# Antibody Fv binding to a DUF357 domain-containing protein

The target was a DUF357 domain-containing protein, or possibly a single domain of one. Its binding site spanned a largely hydrophobic helical surface and the adjoining loops.

Target sequence: MLFISMCKAYAEREMNRMKTIFQSLEPVDHEFYRFAENYYKDGLHFFEKEMFPEAFEAFIISWAYLDVCLKLGIINVPDELRHYFTV

Starting Fv: VH: QVQLVQSGAEVKKPGSSVKVSCKASGGIFSSSGFSWVRQAPGQGLEWMGWIWAASGNTNYAQKFQGRVIITADESSNTAYMELNSLKSEDTAVYYCAKLDLEITVGEGIIIELIPSIWGQGTMVTVSS VL: DIVLTQTPLSLPVSLGDQASISCRSSQSPLHSNGNNYPHWYLQKPGQSPKLLIYKTSNRASGVPDRFSGSGSGTDFTLKISRVEAEDLGVYFCSQSRGLGSITFGAGTKLELK

Modelled complex:
């Protein structure tokens, strides 16, 4: 009970972060950006199926690909989004 | 399958420059990173820098900062490495390698760049 | 930059021997969240380096199962269970600092006694 509730809370937090980030980004034609999008979609699918550890991991990987894209100069983020990233 | 073919051997005088090419085929050039690594005769591997083709962003080893220029030309699927102010100790085989990205999630996030596919190497000899 | 220290620098063997090569990373486990993930290359005479093992223990495509990688923290090992003639050459470990610099060990020459 408690473990599942904590996993849901963590997964939901990351889901909401990624939703906010993607709503404000312009898509780019790059493999790593497409990976970020695909992992986000996987995370949504896992969350809907109540597979919360899997959803959490997928959202973290999605975020990591966007962070790599930013660090490599593949994307630029609006200033209001920069606090989501390690730059 | 990605293949990297480099330009031919060069003989250069001290103080001159060399520009080595690395033509990629069998992959998506605009989504790729390329690293340059050299090896002096009988010596180990020395990383020089990398470029990410989509952005043109580069990262240079401190030792080569100010002497090396790495570029990528998407229209020809070719990465280049130019080394200026050549000295005899720059005599080496110069390799390009395609970078793979690995992301590992555990207690934290680990990002690794892996030179996975290597060109055949280009011998550059610097002698007076 | 990460420093990778390989030992031994030269490893004389007979065919059929087991061989073991060490790589030590200067990157603290605390800074790497307890994990370093070195890679291993074989360079045969006159050839470019070829990837053998990535992320400590994963064999690259086409690499025989007599090659295995292991380790944790700062200490990593490449083992060859039964050395064959085609395994002779120089072995390098490698690691990146995230999206930063890439480092190679000095190399270990595997050669016949």
């Amino acid at each position: 009970m408690l473990f599942i509730s904590m996993c849901k809370a963590y997964a939901e937090r990351e889901m909401n972060r990624m939703k906010t980030i993607f709503q404000s980004l312009e898509p780019v034609d790059h493999e790593f950006y497409r990976f970020a999008e695909n992992y986000y979609k996987d995370g949504l699918h896992f969350f809907e199926k109540e597979m919360f550890p899997e959803a959490f991991e997928a959202f973290i990987i999605s975020w990591a690909y966007l962070d790599v894209c930013l660090k490599l100069g593949i994307i630029n983020v609006p200033d209001e989004l920069r606090h989501y990233f390690t730059v | 399958q990605v293949q990297l073919v480099q330009s031919g051997a060069e003989v250069k005088k001290p103080g001159s420059s060399v520009k080595v090419s690395c033509k990629a085929s069998g992959g998506i050039f605009s989504s790729s990173g390329f690293s340059w690594v050299r090896q002096a005769p009988g010596q180990g591997l020395e990383w020089m820098g990398w470029i990410w083709a989509a952005s043109g962003n580069t990262n240079y080893a401190q030792k080569f900062q100010g002497r090396v220029i790495i570029t990528a030309d998407e229209s020809s699927n070719t990465a280049y490495m130019e080394l200026n102010s050549l000295k005899s100790e720059d005599t080496a085989v110069y390799y390009c390698a395609k970078l793979d990205l690995e992301i590992t999630v555990g207690e934290g996030i680990i990002i690794e760049l892996i030179p996975s596919i290597w060109g055949q190497g280009t011998m550059v000899t610097v002698s007076s | 930059d990460i420093v990778l220290t390989q030992t031994p620098l030269s490893l004389p063997v007979s065919l059929g021997d087991q061989a073991s090569i060490s790589c030590r990373s200067s990157q603290s486990p605390l800074h790497s969240n307890g994990n370093n993930y070195p890679h291993w290359y074989l360079q045969k005479p006159g050839q470019s380096p070829k990837l053998l093992i990535y992320k400590t223990s994963n064999r690259a495509s086409g690499v025989p199962d007599r090659f295995s990688g292991s380790g944790s923290g700062t200490d990593f090992t490449l083992k060859i269970s039964r050395v064959e003639a085609e395994d002779l050459g120089v072995y390098f470990c490698s690691q990146s600092r995230g999206l930063g610099s890439i480092t190679f060990g000095a190399g270990t020459k595997l050669e016949l006694k």

All structures and binding effects here were computed, and only experiments could confirm them. Numbering is sequential along each chain. Antibody residues are marked VH or VL, and unmarked residues are the target's.

## CDR-H2 and the central hydrophobic patch

Step 1 made VH p.Ser55Met, replacing a serine that hydrogen-bonded to the Leu72 backbone and lay against Gly73. By the model, the variant was far less likely to bind. It could not be placed reliably, but methionine lacks serine's hydroxyl, so the backbone bond was a probable casualty.

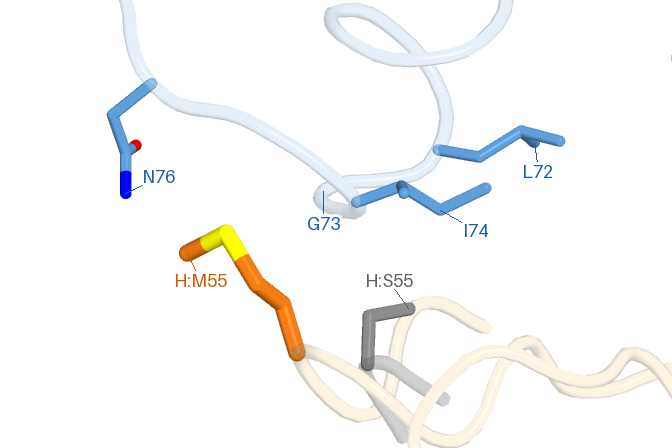
VH p.Ser55Met near Leu72, Gly73 and Ile74, with the old side chain gray, the new one orange and target residues blue. Each close-up shows one of several predicted models, with close polar atoms joined by dashes; the text counts only contacts that most of the models share.

Step 2 paired VH p.Leu101Val with VL p.Leu99Phe. The VH leucine had touched Phe32, Tyr65 and Val68, and the VL leucine Val68, Lys71 and Leu72. The pair was predicted to destabilize the complex severely, and no dependable arrangement emerged. Valine may have left a gap, or phenylalanine may have crowded the helix.

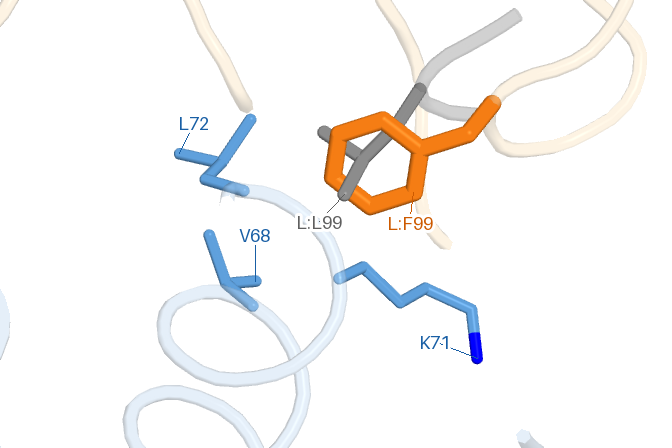
VL p.Leu99Phe beside Val68, Lys71 and Leu72.

In step 3, VH p.Ser55Glu replaced the serine bonded to the Leu72 backbone. Binding became less likely in the model. Glutamate touched Gly73 and Ile74 but lost that bond, presumably because a carboxylate cannot donate one. VH Trp52 also lost its contacts with His30 and Ile74, and VH Leu101 parted from Tyr65.

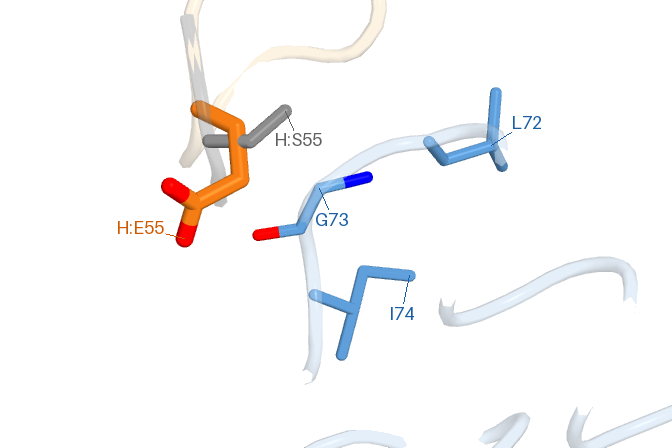
VH p.Ser55Glu with Leu72, Gly73 and Ile74.

## Around the His30 loop

Step 4 combined VH p.Ser30His and VH p.Ser31Pro in CDR-H1. The first serine had grazed target His30, while the second rested on it and hydrogen-bonded to the Glu31 backbone. The prediction was a less stable complex. Neither new residue held a lasting contact, and proline may have reshaped the loop. VH Phe29 and VH Ser32 gained contacts, whereas VH Trp50 and VH Trp52 lost some.

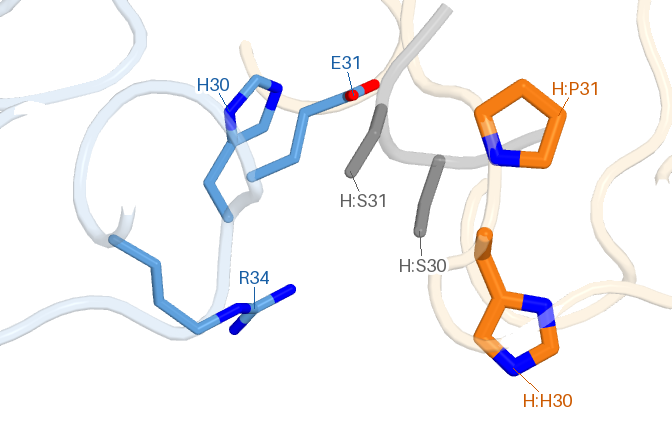
VH p.Ser30His and VH p.Ser31Pro near target His30, Glu31 and Arg34.

Step 5 introduced VH p.Ala54Tyr, where alanine brushed His30 and Ile74, and VL p.Leu99Lys, where leucine met Val68, Lys71 and Leu72. The model judged binding much less likely and gave no trustworthy structure. Either a bulky ring beside the loops or a charge on the hydrophobic patch could have been responsible.

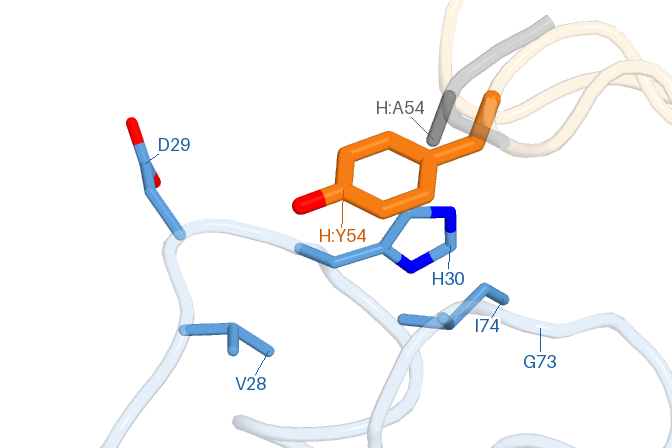
VH p.Ala54Tyr near Asp29, His30, Gly73 and Ile74.

## Along the helix from Ile60 to Leu72

In step 6, VH p.Ile109Phe altered a CDR-H3 residue seated on Ile60, Trp63 and Ala64. A large destabilization was predicted. Phenylalanine kept Trp63 and Ala64 but lost Ile60, and distant hydrogen bonds from VH Ser31 and VH Trp52 disappeared, suggesting that the ring shifted the whole Fv.

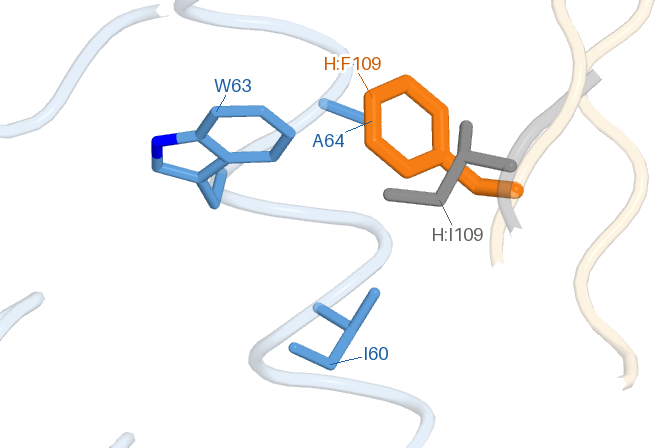
VH p.Ile109Phe with Ile60, Trp63 and Ala64.

Step 7 brought VH p.Asn57Lys and VL p.His31Asp. The asparagine had touched Leu72 and hydrogen-bonded to its backbone; the histidine had no regular target partner. This design was more likely to bind, by the model, and became the baseline. Lysine lay on Leu72 without the hydrogen bond, and aspartate made no persistent contact. The contacts did not explain the gain, and neither change was tested alone.

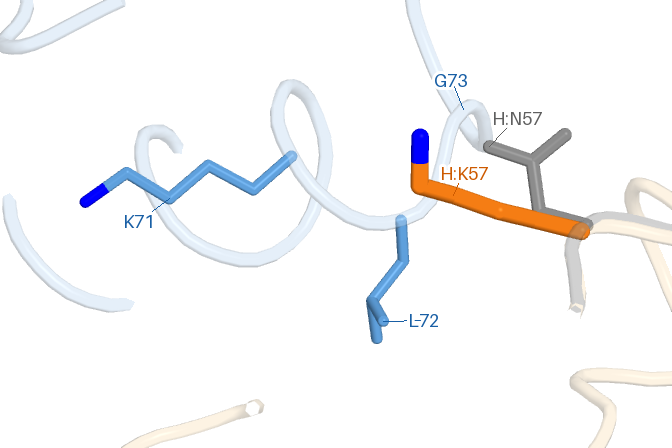
VH p.Asn57Lys beside Lys71, Leu72 and Gly73.

Step 8 made VH p.Ile103Met at a position resting on Ala64 and Tyr65. Predicted stability was essentially unchanged, so the baseline stood. Methionine kept both partners and seemed an adequate hydrophobic substitute, although nearby CDR-H3 residues lost contacts with Ile60, Trp63 and Tyr65.

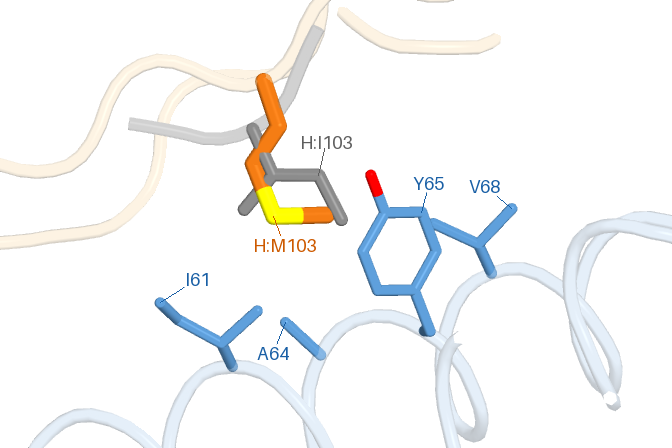
VH p.Ile103Met among Ile61, Ala64, Tyr65 and Val68.

Step 9 joined VH p.Ser55Asp, at the bond to the Leu72 backbone, with VH p.Leu101Met, against Phe32, Tyr65 and Val68. Together they were predicted to destabilize the complex greatly. No reliable binding geometry resulted. Losing the hydroxyl would fit the other VH Ser55 variants, though losing leucine's branched shape may also have mattered.

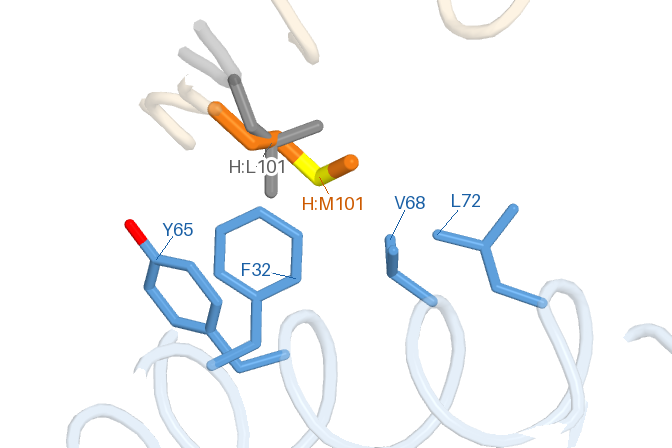
VH p.Leu101Met with Phe32, Tyr65, Val68 and Leu72.

In step 10, VH p.Val105Ile changed a residue touching Ile60 and Ile61, and VH p.Ile111Leu one touching Val68. The model found binding about equally likely, and neither change was kept. VH Ile105 touched only Ile61, while VH Leu111 stayed on Val68. These similar side chains apparently offered nothing new.

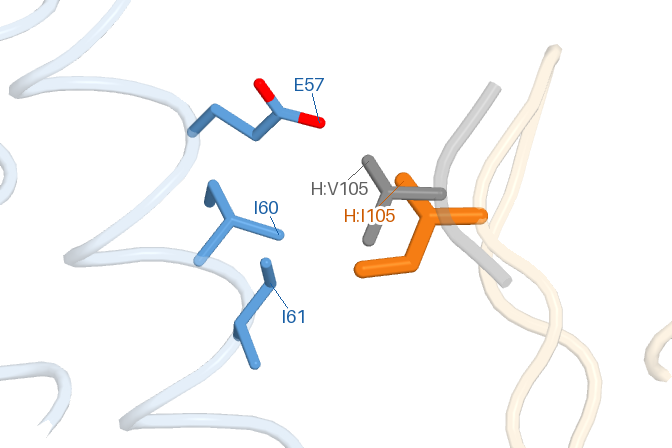
VH p.Val105Ile near Glu57, Ile60 and Ile61.

## The Glu31 to Arg34 edge and its neighbors

Step 11 made VH p.Ser31Asp, where the baseline's serine lay against His30. The change was predicted to stabilize the complex and was carried forward. Aspartate formed a salt bridge with Arg34, touched Glu31 and hydrogen-bonded to its backbone. Those gains probably outweighed repulsion from the nearby Glu31 carboxylate.

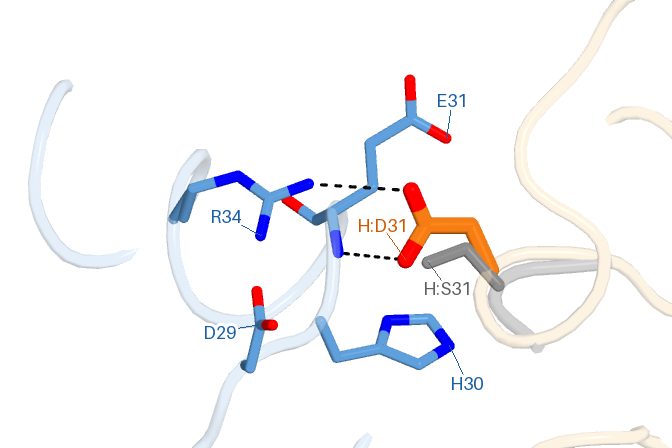
VH p.Ser31Asp with His30, Glu31 and Arg34.

Step 12 combined VH p.Leu101Phe and VH p.Ile109His. Leucine had contacted Phe32, Tyr65 and Val68, and isoleucine Ile60 and Trp63. Modelled binding became far less likely. Phenylalanine kept the same partners, histidine met Trp63, Ala64 and Asp67 but not Ile60, and VH Trp50 left Leu72. Either ring may have fitted the helix poorly despite touching it.

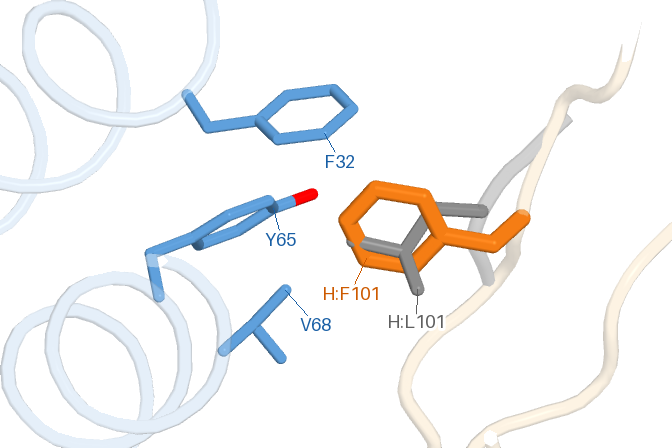
VH p.Leu101Phe beside Phe32, Tyr65 and Val68.

In step 13, VH p.Asp31Gly replaced the aspartate that engaged Glu31 and Arg34. The computed effect was destabilizing. Glycine merely skimmed His30, which supported a role for the aspartate's polar bonds, though added loop flexibility may have contributed.

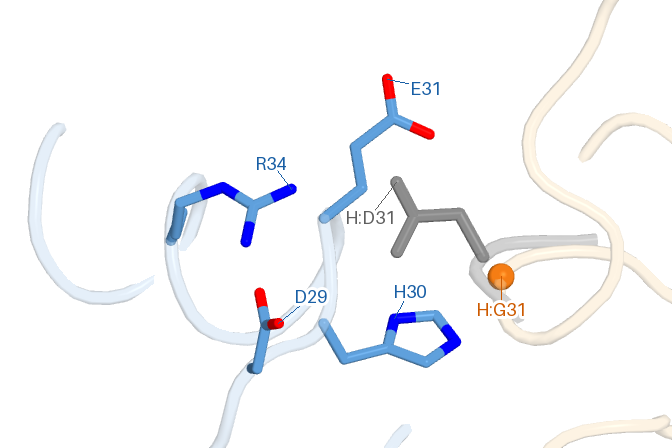
VH p.Asp31Gly with His30, Glu31 and Arg34.

## The helix face around Ala64 and Val68

Step 14 introduced VH p.Ile111Tyr, where isoleucine touched Val68, and VL p.Gly100Asp, where glycine had no consistent target contact. The model rated the variant more likely to bind, making it the baseline. Tyrosine covered Ala64 and Val68 and hydrogen-bonded to Asp67, while VH Asp31 gained a backbone hydrogen bond to His30. VL Asp100 found no lasting partner. A hydrophobic ring with a polar tip plausibly suited this boundary, but the two changes were not separated.

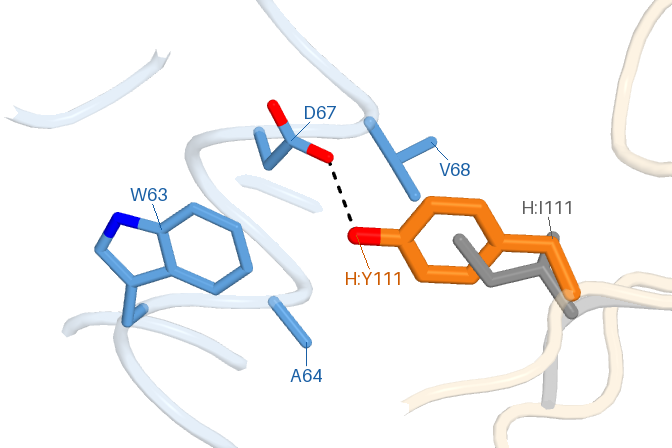
VH p.Ile111Tyr near Trp63, Ala64, Asp67 and Val68.

Step 15 made VH p.Ile109Ala and VH p.Tyr111Asn. Isoleucine had spanned Ile60, Trp63 and Ala64, and tyrosine had engaged Ala64, Val68 and Asp67. The pair was expected to destabilize the complex. Alanine scarcely reached Trp63 and Ala64, and asparagine retained only Val68. Although VH Trp52 regained His30 and Ile74, the shorter side chains probably left too much of the helix uncovered.

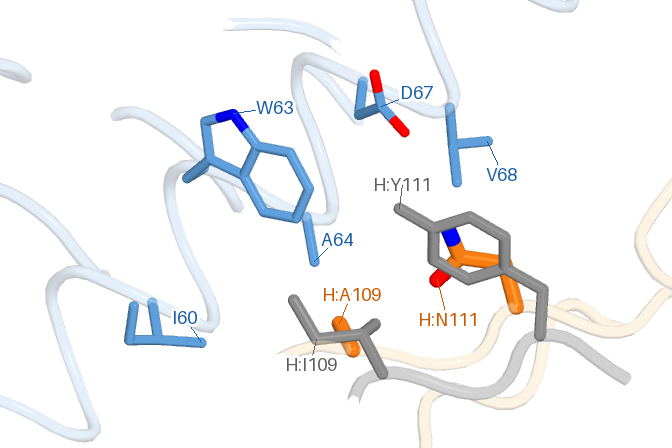
VH p.Ile109Ala and VH p.Tyr111Asn with Ile60, Trp63, Ala64, Asp67 and Val68.

## The surface around Phe32 and Leu72

Step 16 paired VH p.Trp52Phe with VH p.Lys57Asp. Tryptophan had rested on Phe32 and Leu72; lysine touched Leu72 and by then hydrogen-bonded to the Lys71 backbone. The result was less likely to bind, by the model. Both replacements kept their packing partners, but the Lys71 bond vanished, as did the bond from VH Asp31 to His30. Aspartate may have been unwelcome near the carbonyls ending the helix, or the smaller ring may have buried less surface.

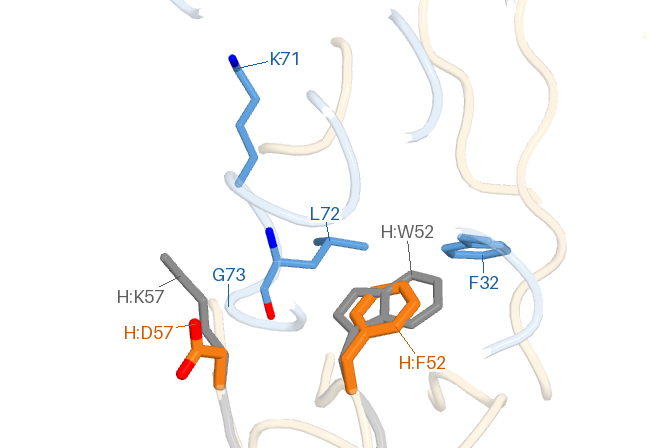
VH p.Trp52Phe and VH p.Lys57Asp near Phe32, Lys71 and Leu72.

Step 17 combined VH p.Ala54Lys, at a light contact with His30 and Ile74, and VH p.Leu101Arg, against Phe32, Tyr65 and Val68. Strong destabilization was predicted, with no credible placement on the target. Burying arginine among hydrophobic residues was a likely cost, although the lysine could have shared the blame.

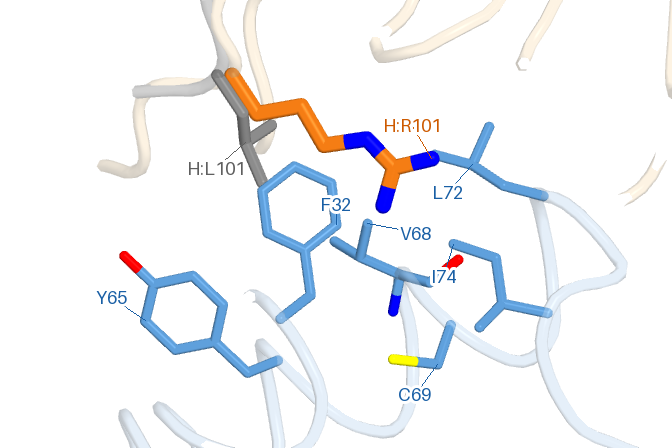
VH p.Leu101Arg laid onto the baseline's pose, with Phe32, Tyr65, Val68 and Leu72.

## The whole interface

The best design came from step 14 and was far more likely to bind than the starting Fv, by the model, with a confidently predicted interface. It carried VH p.Ser31Asp, VH p.Asn57Lys, VH p.Ile111Tyr, VL p.His31Asp and VL p.Gly100Asp.

Best design: VH: QVQLVQSGAEVKKPGSSVKVSCKASGGIFSDSGFSWVRQAPGQGLEWMGWIWAASGKTNYAQKFQGRVIITADESSNTAYMELNSLKSEDTAVYYCAKLDLEITVGEGIIYELIPSIWGQGTMVTVSS VL: DIVLTQTPLSLPVSLGDQASISCRSSQSPLDSNGNNYPHWYLQKPGQSPKLLIYKTSNRASGVPDRFSGSGSGTDFTLKISRVEAEDLGVYFCSQSRGLDSITFGAGTKLELK

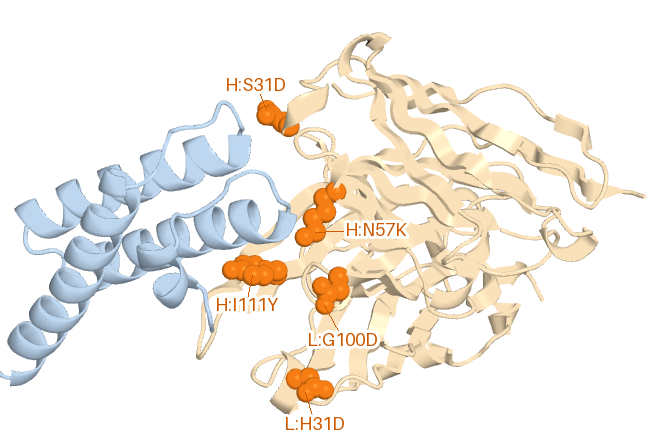
The whole complex, with the target pale blue, the Fv pale orange and side chains that differ from the start as orange spheres.

The predictions favored a hydrophobic center. VH Leu101, VH Ile103, VH Val105, VH Ile109 and VL Leu99 laid aliphatic side chains along the helix from Ile60 to Leu72. VH Trp50 and VH Trp52 covered Leu72, with the latter also reaching Phe32. Similar hydrophobic residues were tolerated at VH positions 103 and 105, without predicted benefit.

Around that center, the model preferred polar groups with specific partners: VH Asp31 for Arg34 and the Glu31 backbone, and the small hydroxyl of VH Ser55 for the Leu72 backbone. It also favored designs with VH Lys57 near the Lys71 backbone and VH Tyr111 reaching Asp67, though each arrived alongside a VL aspartate.

The predictions argued against replacing VH Ser55, removing the VH Asp31 side chain, or putting a ring at VH position 109. Every variant that altered VH Leu101, VL Leu99 or VH Ala54 was much less likely to bind in the model, but all were paired changes, so the case for keeping each residue was less direct.